# Designing a nanobody against an Rrf2 family regulator

The target is an Rrf2 family transcriptional regulator from Bacteroidota, possibly just one domain of it. The site spans helices and loops, and the binder is a 113-residue nanobody.

Target sequence: MFSKTFGYALRAATHVAIHGKDGKKVGLQELSQSLDIPHHFLGKIMQDLVRHGILDSIKGPSGGFYANNATDGTPVLDILKITDGSLIFSQCALGIKRCNAANPCPLHNDFAVCRDGMLQALSEKTIGMLAAQVESGDAYLAR

Starting nanobody: QVQLQESGGGLVQAGGSLRLSCAASGNISSIGSMGWYRQAPGKEREFVAAIARDGLTAYADSVKGRFTISRDNAKNTVYLQMNSLKPEDTAVYYCASLASGYWGQGTQVTVSS

In silico complex, binder last:
């Protein structure tokens, strides 16, 4: 349903929210290894998260990524917007570009209910809430 | 088209307590996580706490153990119970609908030593 990039970005942001606090920083190699995410994808993903103000970074050999004052309050939906763009909010079940409420395909209303329900669920959670669930052992970022 | 109205701010001595309220009106069904941010003079606005409709919460590290966020979905109201207040908690506190970007007007909290 959502892109692989979204899954990687959300897992990486949540990992940094847990481990990139109190002066600690998380490096790209640590993220790749800990989360089993291809190193090539992570570089671009982390740059996008920093560019959008979700995380901060410091360059150099002792540098890395860390949480800022916005990280814990960032809705999961904001990560999806960064990785998958705004078209996910209006996607047609049949792939018809002209499909909308004024010109519906046969599945438009049914798909809209399911899509809106998923987007609502992603709007209910923040990175900080996911971090808390992972820290308590109620959820996982990797196997 | 959601309106958020904060109340409960004021002046309190260090060690004291205050309870903030945020009443939501308008298109209530579209409100996701609600929460609180604060901004002290000359500082950037910072996250304080958030609560989902199902009750899952998150807190900034600086307020964990002292502040409790709660939600009454029937009243469309979110509360922030602030205990063991410190002078560094002095700020304008803003209610927000986090994903939707709606903000209240803010309520001043002043903690005197």
């Amino acid at each position: 349903m959502f892109s692989k990039t979204f899954g990687y970005a959300l897992r990486a942001a949540t990992h940094v929210a847990i481990h990139g606090k109190d002066g600690k920083k998380v490096g790209l190699q640590e993220l790749s290894q800990s989360l089993d995410i291809p190193h090539h994808f992570l570089g671009k993903i982390m740059q996008d998260l920093v560019r959008h103000g979700i995380l901060d970074s410091i360059k150099g050999p002792s540098g890395g990524f860390y949480a800022n004052n916005a990280t814990d309050g960032t809705p999961v939906l904001d990560i999806l917007k960064i990785t998958d763009g705004s078209l996910i909010f209006s996607q047609c079940a049949l792939g018809i570009k002209r499909c909308n409420a004024a010109n519906p395909c046969p599945l438009h209303n049914d798909f809209a209910v399911c899509r809106d329900g998923m987007l609502q669920a992603l709007s209910e959670k923040t990175i900080g809430m996911l971090a808390a669930q992972v820290e308590s052992g109620d959820a996982y970022l990797a196997r | 088209q959601v309106q958020l109205q904060e109340s409960g701010g004021g002046l309190v001595q260090a060690g004291g307590s205050l309870r903030l309220s945020c009443a939501a009106s308008g298109n209530i069904s579209s409100i996701g996580s609600m929460g609180w941010y604060r901004q002290a003079p000359g500082k950037e606005r910072e996250f304080v706490a958030a609560i989902a409709r199902d009750g899952l919460t998150a807190y900034a590290d600086s307020v964990k153990g002292r502040f409790t966020i709660s939600r009454d979905n029937a009243k469309n109201t979110v509360y922030l119970q602030m205990n063991s207040l410190k002078p560094e908690d002095t700020a304008v506190y803003y209610c927000a609908s986090l994903a939707s970007g709606y903000w209240g007007q803010g309520t001043q909290v002043t903690v005197s030593s």

Residues are numbered sequentially along each chain, without an antibody scheme, and every change is to the binder. All structures and shifts in binding described here are computed, not measured.

## Trial 1

S30H, T57M and L98M alter one residue in each binding loop (CDR). Ser30 has no lasting contact, Thr57 grazes target Met129, and Leu98 rests on target Gly73. Is predicted binding up, down or flat?

Up, and this becomes the running best. His30 hydrogen-bonds to target Gln120, Met57 stays peripheral, and Met98 adds target Thr126. The additions may outweigh a lost hydrogen bond from binder Ser33 to the target's Glu124 backbone.

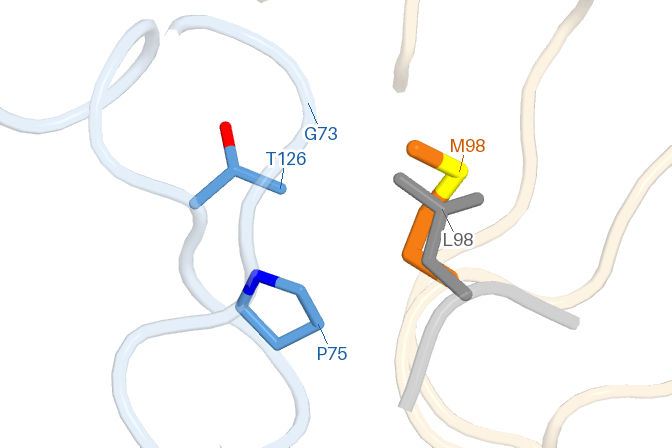
L98M, with the old side chain gray, the new one orange, and target Gly73, Pro75 and Thr126 blue. These views use one predicted model apiece and draw its polar contacts as dashes; a bond that most other predictions lack is treated as absent in the text.

## Trial 2

Binder Ser33 hydrogen-bonds to target Ser123 and Glu124, Leu56 lies against target Lys125, Met129 and Gln133, and Met98 meets target Gly73 and Thr126. Is predicted binding impaired by S33K, L56V and M98V?

Yes, severely. No reliable bound arrangement emerges. Lysine may be too long for serine's place, though either valine could also contribute.

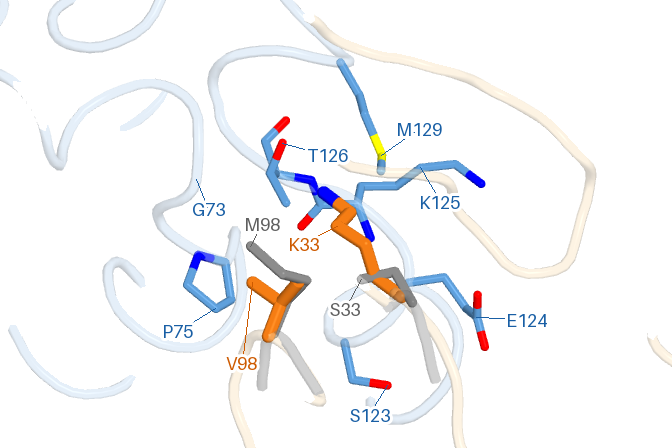
S33K and M98V overlaid on the earlier pose, near target Gly73, Ser123 and Glu124.

## Trial 3

Binder Gly32 skims target Gln120, Ser123 and Glu124, while its neighbour Ser33 bonds to the last two. What verdict do G32D and S33A earn?

Very unfavourable; predicted binding drops sharply. Asp32 touches target Ser123 and Ala33 touches target Glu124, but the hydrogen bonds from binder positions 30 and 33 disappear. Placing an acid near the target's glutamate probably adds repulsion.

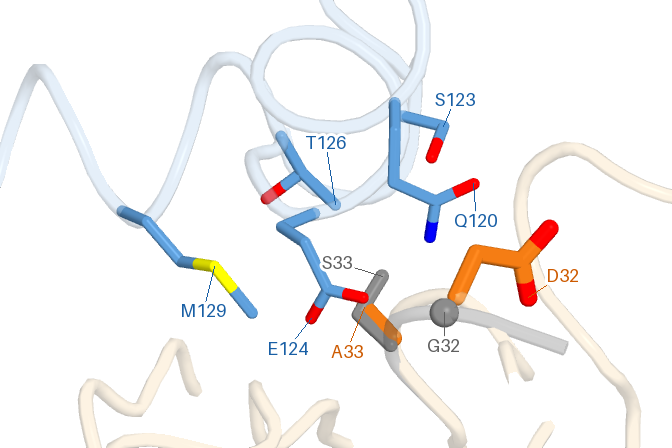
G32D and S33A beside target Gln120, Ser123 and Glu124.

## Trial 4

Binder Ala58 sits against target Gly128 and Met129, and Met98 against target Gly73 and Thr126. Do A58I and M98S enhance predicted affinity over the running best?

No, it is greatly diminished, and the complex is uncertain. Branched isoleucine may crowd the target helix, while serine would give up methionine's nonpolar reach.

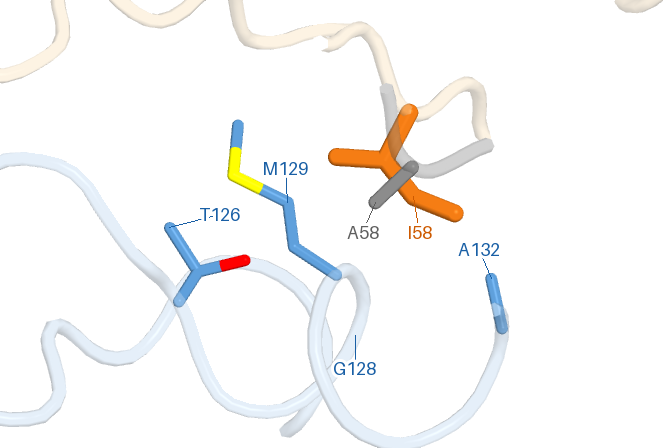
A58I beside target Gly128, Met129 and Ala132.

## Trial 5

Binder His30 bonds to target Gln120, Ser33 bonds to target Ser123 and Glu124, and Ala52 touches target Glu124 and Met129. Do H30N, S33K and A52R strengthen the modelled hold?

No, it becomes far weaker, with no dependable placement. Two long, positive side chains may not fit here, even beside a glutamate.

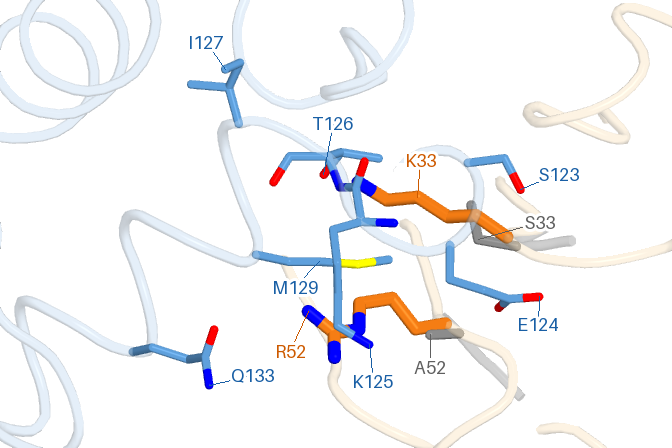
S33K and A52R overlaid on the earlier pose, near target Glu124, Lys125 and Met129.

## Trial 6

Binder Ala50 grazes target Met129, while Arg53 leans on target Glu124 and bonds to it through its own backbone. After A50F and R53I, is predicted binding up, down or flat?

Far down, leaving no trustworthy contacts to inspect. Phenylalanine may be too bulky, and isoleucine removes a positive charge beside an acidic target residue.

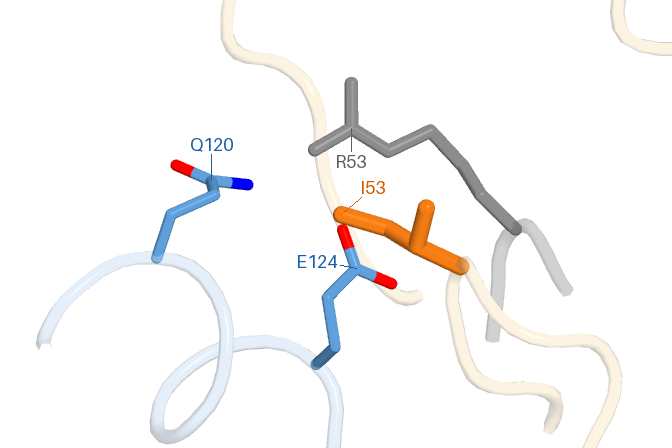
R53I overlaid on the earlier pose, near target Gln120 and Glu124.

## Trial 7

Binder Gly32 skims target Gln120, Ser123 and Glu124, Ala50 grazes target Met129, and Leu56 covers target Lys125, Met129 and Gln133. Is predicted binding impaired by G32S, A50Q and L56I?

Yes, heavily. The nanobody cannot be placed with confidence. Larger, polar glutamine or isoleucine's earlier branch might disturb the fit around target Met129.

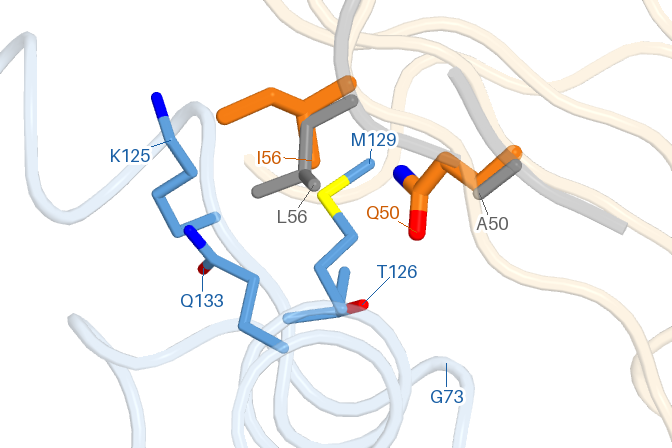
L56I and A50Q beside target Lys125, Met129 and Gln133.

## Trial 8

Binder His30 bonds to target Gln120, and Met57 brushes target Met129 and Ala132. What is the verdict on the reversions H30S and M57T?

Unfavourable; predicted binding goes down. Ser30 makes no stable contact, Thr57 stays marginal, and binder Met98 and Ala52 lose target Thr126 and Glu124, respectively. Only L98M now differs from the start, so it apparently cannot supply the whole gain of trial 1.

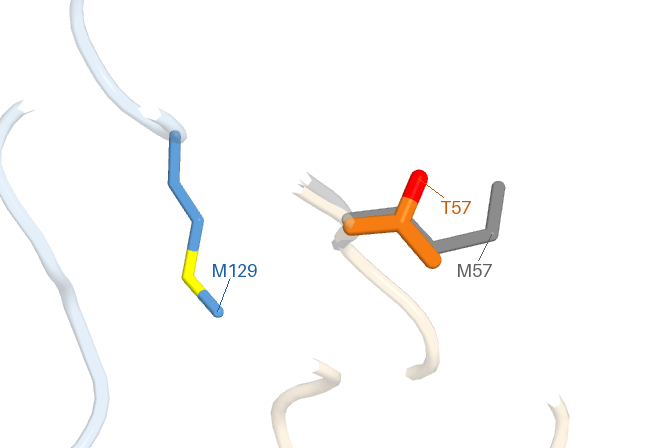
M57T beside target Met129.

## Trial 9

Binder Ala50 just reaches target Met129, and Ala52 rests on target Glu124 and Met129. Does the variant with A50G and A52M show enhanced predicted affinity?

No, it is much diminished, with no convincing complex. Methionine may overfill a close contact, and glycine may loosen the binder's backbone.

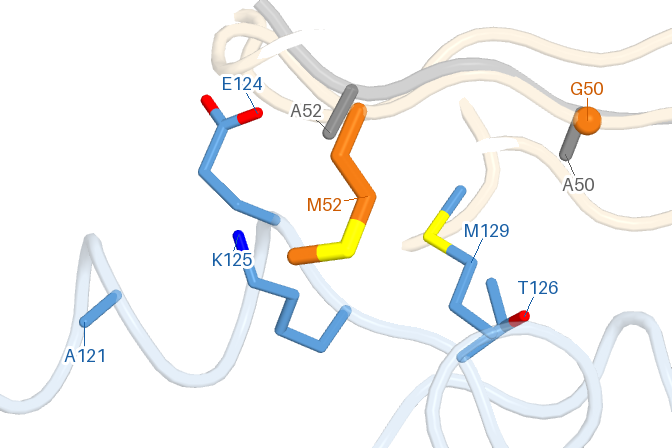
A52M and A50G overlaid on the earlier pose, near target Glu124 and Met129.

## Trial 10

Binder His30 bonds to target Gln120, Arg53 bonds to target Glu124, and Ala99 nestles against target Pro75 and Ser123. Do H30I, R53D and A99E strengthen the modelled grip?

No, it weakens drastically, and the binder's position is unresolved. The new acids plausibly repel target Glu124, and isoleucine cannot replace histidine's hydrogen bond.

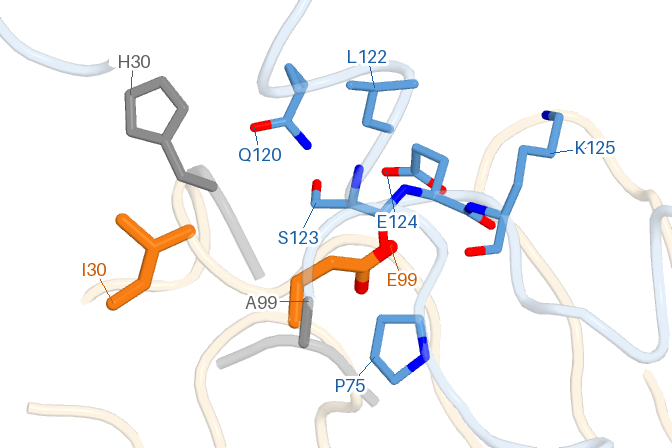
A99E and H30I overlaid on the earlier pose, near target Pro75, Gln120 and Ser123.

## Trial 11

Binder His30 bonds to target Gln120, while Gly32 skims target Gln120, Ser123 and Glu124. After H30S and G32Y, is predicted binding up, down or flat?

Up, giving a new running best. Ser30 has no steady partner, but Tyr32 lies against all three target residues. Binder Ser33 regains its bond to the target's Glu124 backbone, although Ala52 loses target Glu124 and Asp54 loses its salt bridge to target Lys125. The broad ring likely compensates by covering helix surface that glycine leaves open.

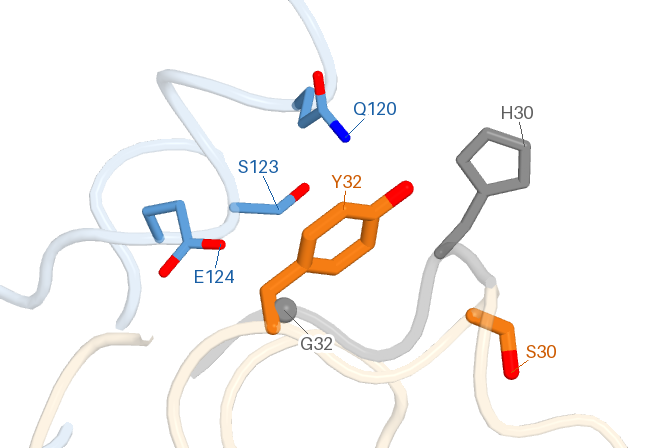
G32Y and H30S beside target Gln120, Ser123 and Glu124.

## Trial 12

Binder Tyr32 covers target Gln120, Ser123 and Glu124. That glutamate also takes a hydrogen bond from binder Ser33 and a salt bridge from Arg53. Is predicted binding impaired by Y32G, S33A and R53K?

Yes, it is impaired. Gly32 makes only faint contact, Ala33 lacks the hydrogen bond, and Lys53 still touches the glutamate but forms no salt bridge. Recovering the bridge from binder Asp54 to target Lys125 seems insufficient compensation.

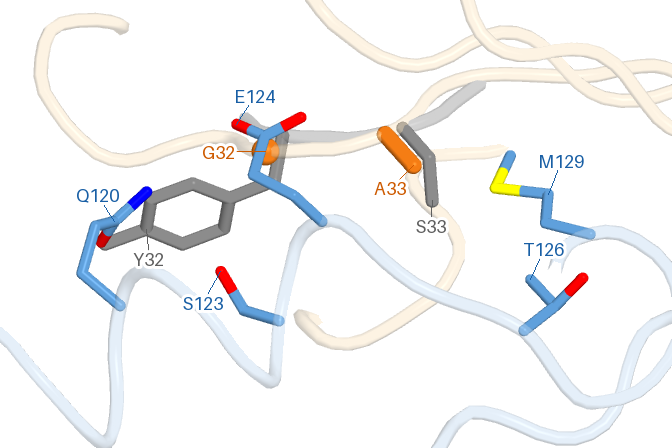
S33A and Y32G beside target Gln120, Ser123 and Glu124.

## Trial 13

Binder Ser33 bonds to the target's Glu124 backbone, and Leu56 meets target Lys125, Met129 and Gln133. What verdict fits S33H and L56D?

Strongly unfavourable; predicted binding plunges, without a credible bound structure. Histidine may crowd the helix, and charged aspartate is probably a poor partner for methionine.

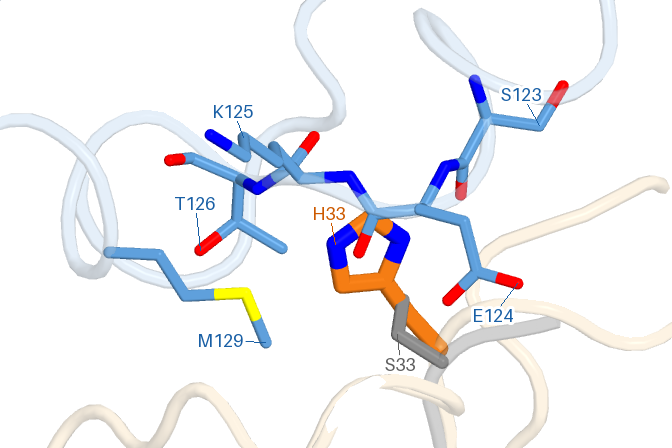
S33H overlaid on the earlier pose, near target Ser123 and Glu124.

## Trial 14

S33A and L56Y replace the same serine on target Glu124 and the same leucine on target Lys125, Met129 and Gln133. Is predicted affinity enhanced over the running best?

No, it is greatly diminished. Ala33 touches target Glu124 without a hydrogen bond, Tyr56 misses target Met129, and binder Met98 loses target Thr126. Both polar and nonpolar losses probably matter.

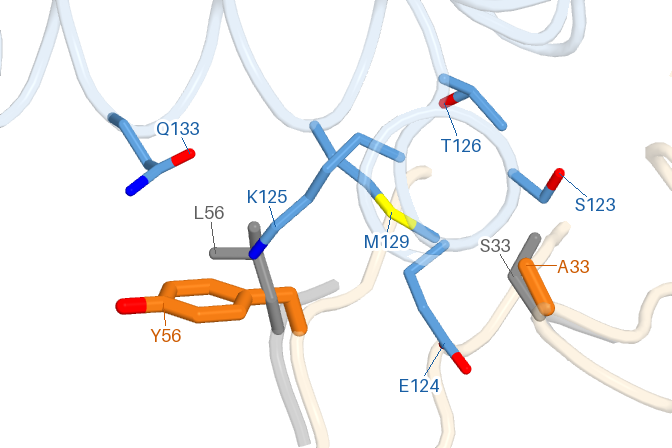
L56Y and S33A beside target Glu124, Lys125, Met129 and Gln133.

## Trial 15

Binder Ser33 and Arg53 both hydrogen-bond to target Glu124, and arginine adds a salt bridge. Do S33T and R53K strengthen the modelled hold?

No, it gets much weaker. Thr33 gains hydrogen bonds to that glutamate, but Lys53 disengages, Tyr32 loses target Ser123, and binder Glu46 and Phe47 lose target Asn69. Since Lys53 keeps contact in trial 12, threonine's extra methyl group may help shift the whole binder.

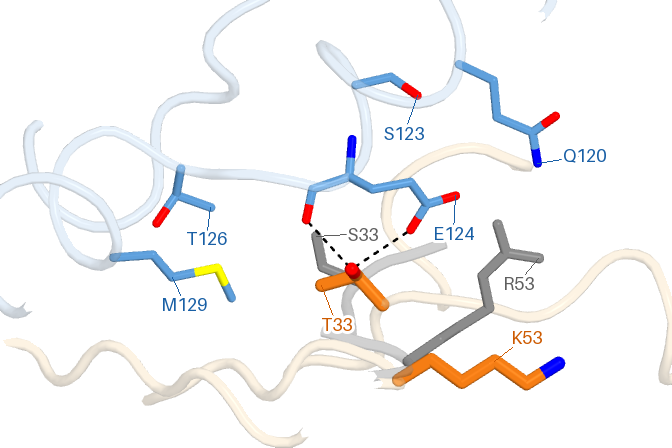
S33T and R53K beside target Ser123 and Glu124.

## Trial 16

Binder Tyr32 spans target Gln120, Ser123 and Glu124, and Ser33 bonds to the glutamate's backbone. After Y32T and S33M, is predicted binding up, down or flat?

Steeply down, with no reliable placement. Threonine probably covers less surface than the ring, while methionine lacks serine's hydroxyl and needs more room.

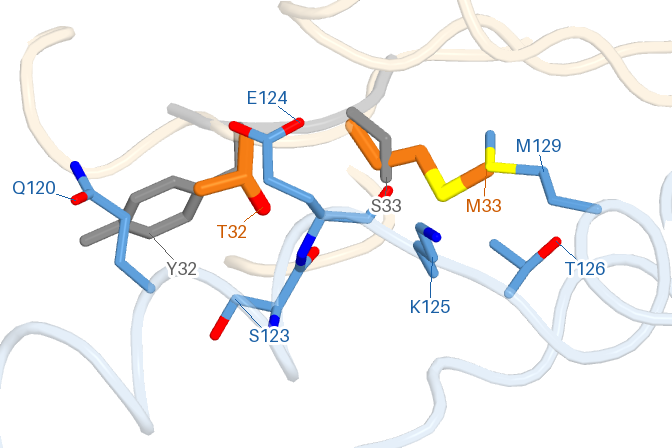
S33M and Y32T overlaid on the earlier pose, near target Gln120, Ser123 and Glu124.

## Trial 17

Binder Leu56 contacts target Lys125, Met129 and Gln133, Met57 is peripheral, and Ala99 meets target Pro75 and Ser123. Is predicted binding impaired by L56F, M57E and A99S?

Yes, severely. The complex is too uncertain for contacts to explain why. A rigid ring, a new charge or a hydroxyl beside proline could each contribute.

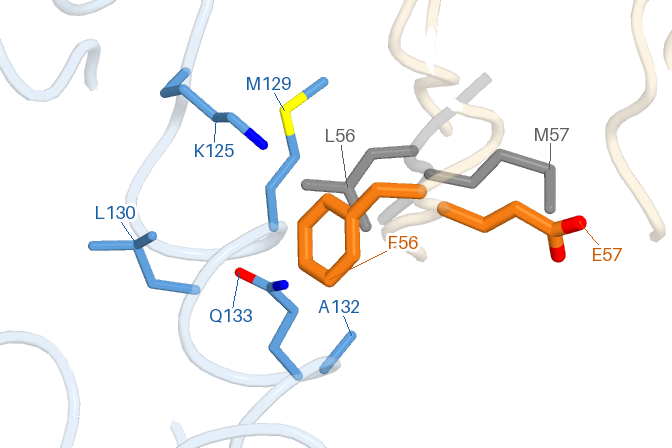
L56F and M57E beside target Lys125, Met129, Ala132 and Gln133.

## What does this target want from a binder?

The overall best comes from trial 11 and carries G32Y, T57M and L98M. It is predicted to bind far better than the start, with a confidently modelled interface.

Final nanobody: QVQLQESGGGLVQAGGSLRLSCAASGNISSIYSMGWYRQAPGKEREFVAAIARDGLMAYADSVKGRFTISRDNAKNTVYLQMNSLKPEDTAVYYCASMASGYWGQGTQVTVSS

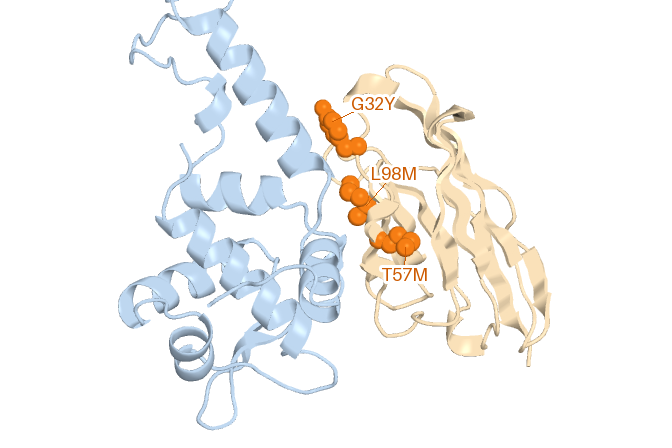
The final complex, with the target pale blue, the binder pale orange and side chains that differ from the start as orange spheres.

Because changes always come in groups, individual preferences are inferences. Along the target helix bearing Gln120, Ser123 and Glu124, the predictions favor a binder with an aromatic Tyr32, a small hydrogen-bonding Ser33 and a salt-bridging Arg53.

Around target Met129, they favor compact Ala52 and Ala58 with aliphatic Leu56. Flexible Met98 suits target Gly73 and Thr126, and small Ala99 suits target Pro75 and Ser123. The binder's framework also takes part, with Glu46 and Phe47 on target Asn69 and Asp61 paired with target Lys21.

The predictions disfavor designs that enlarge the binder's alanines at 50, 52, 58 or 99, replace Ser33, Arg53 or Leu56, or bring acids near target Glu124. Extra hydrogen bonds appear to help little when contacts elsewhere come apart.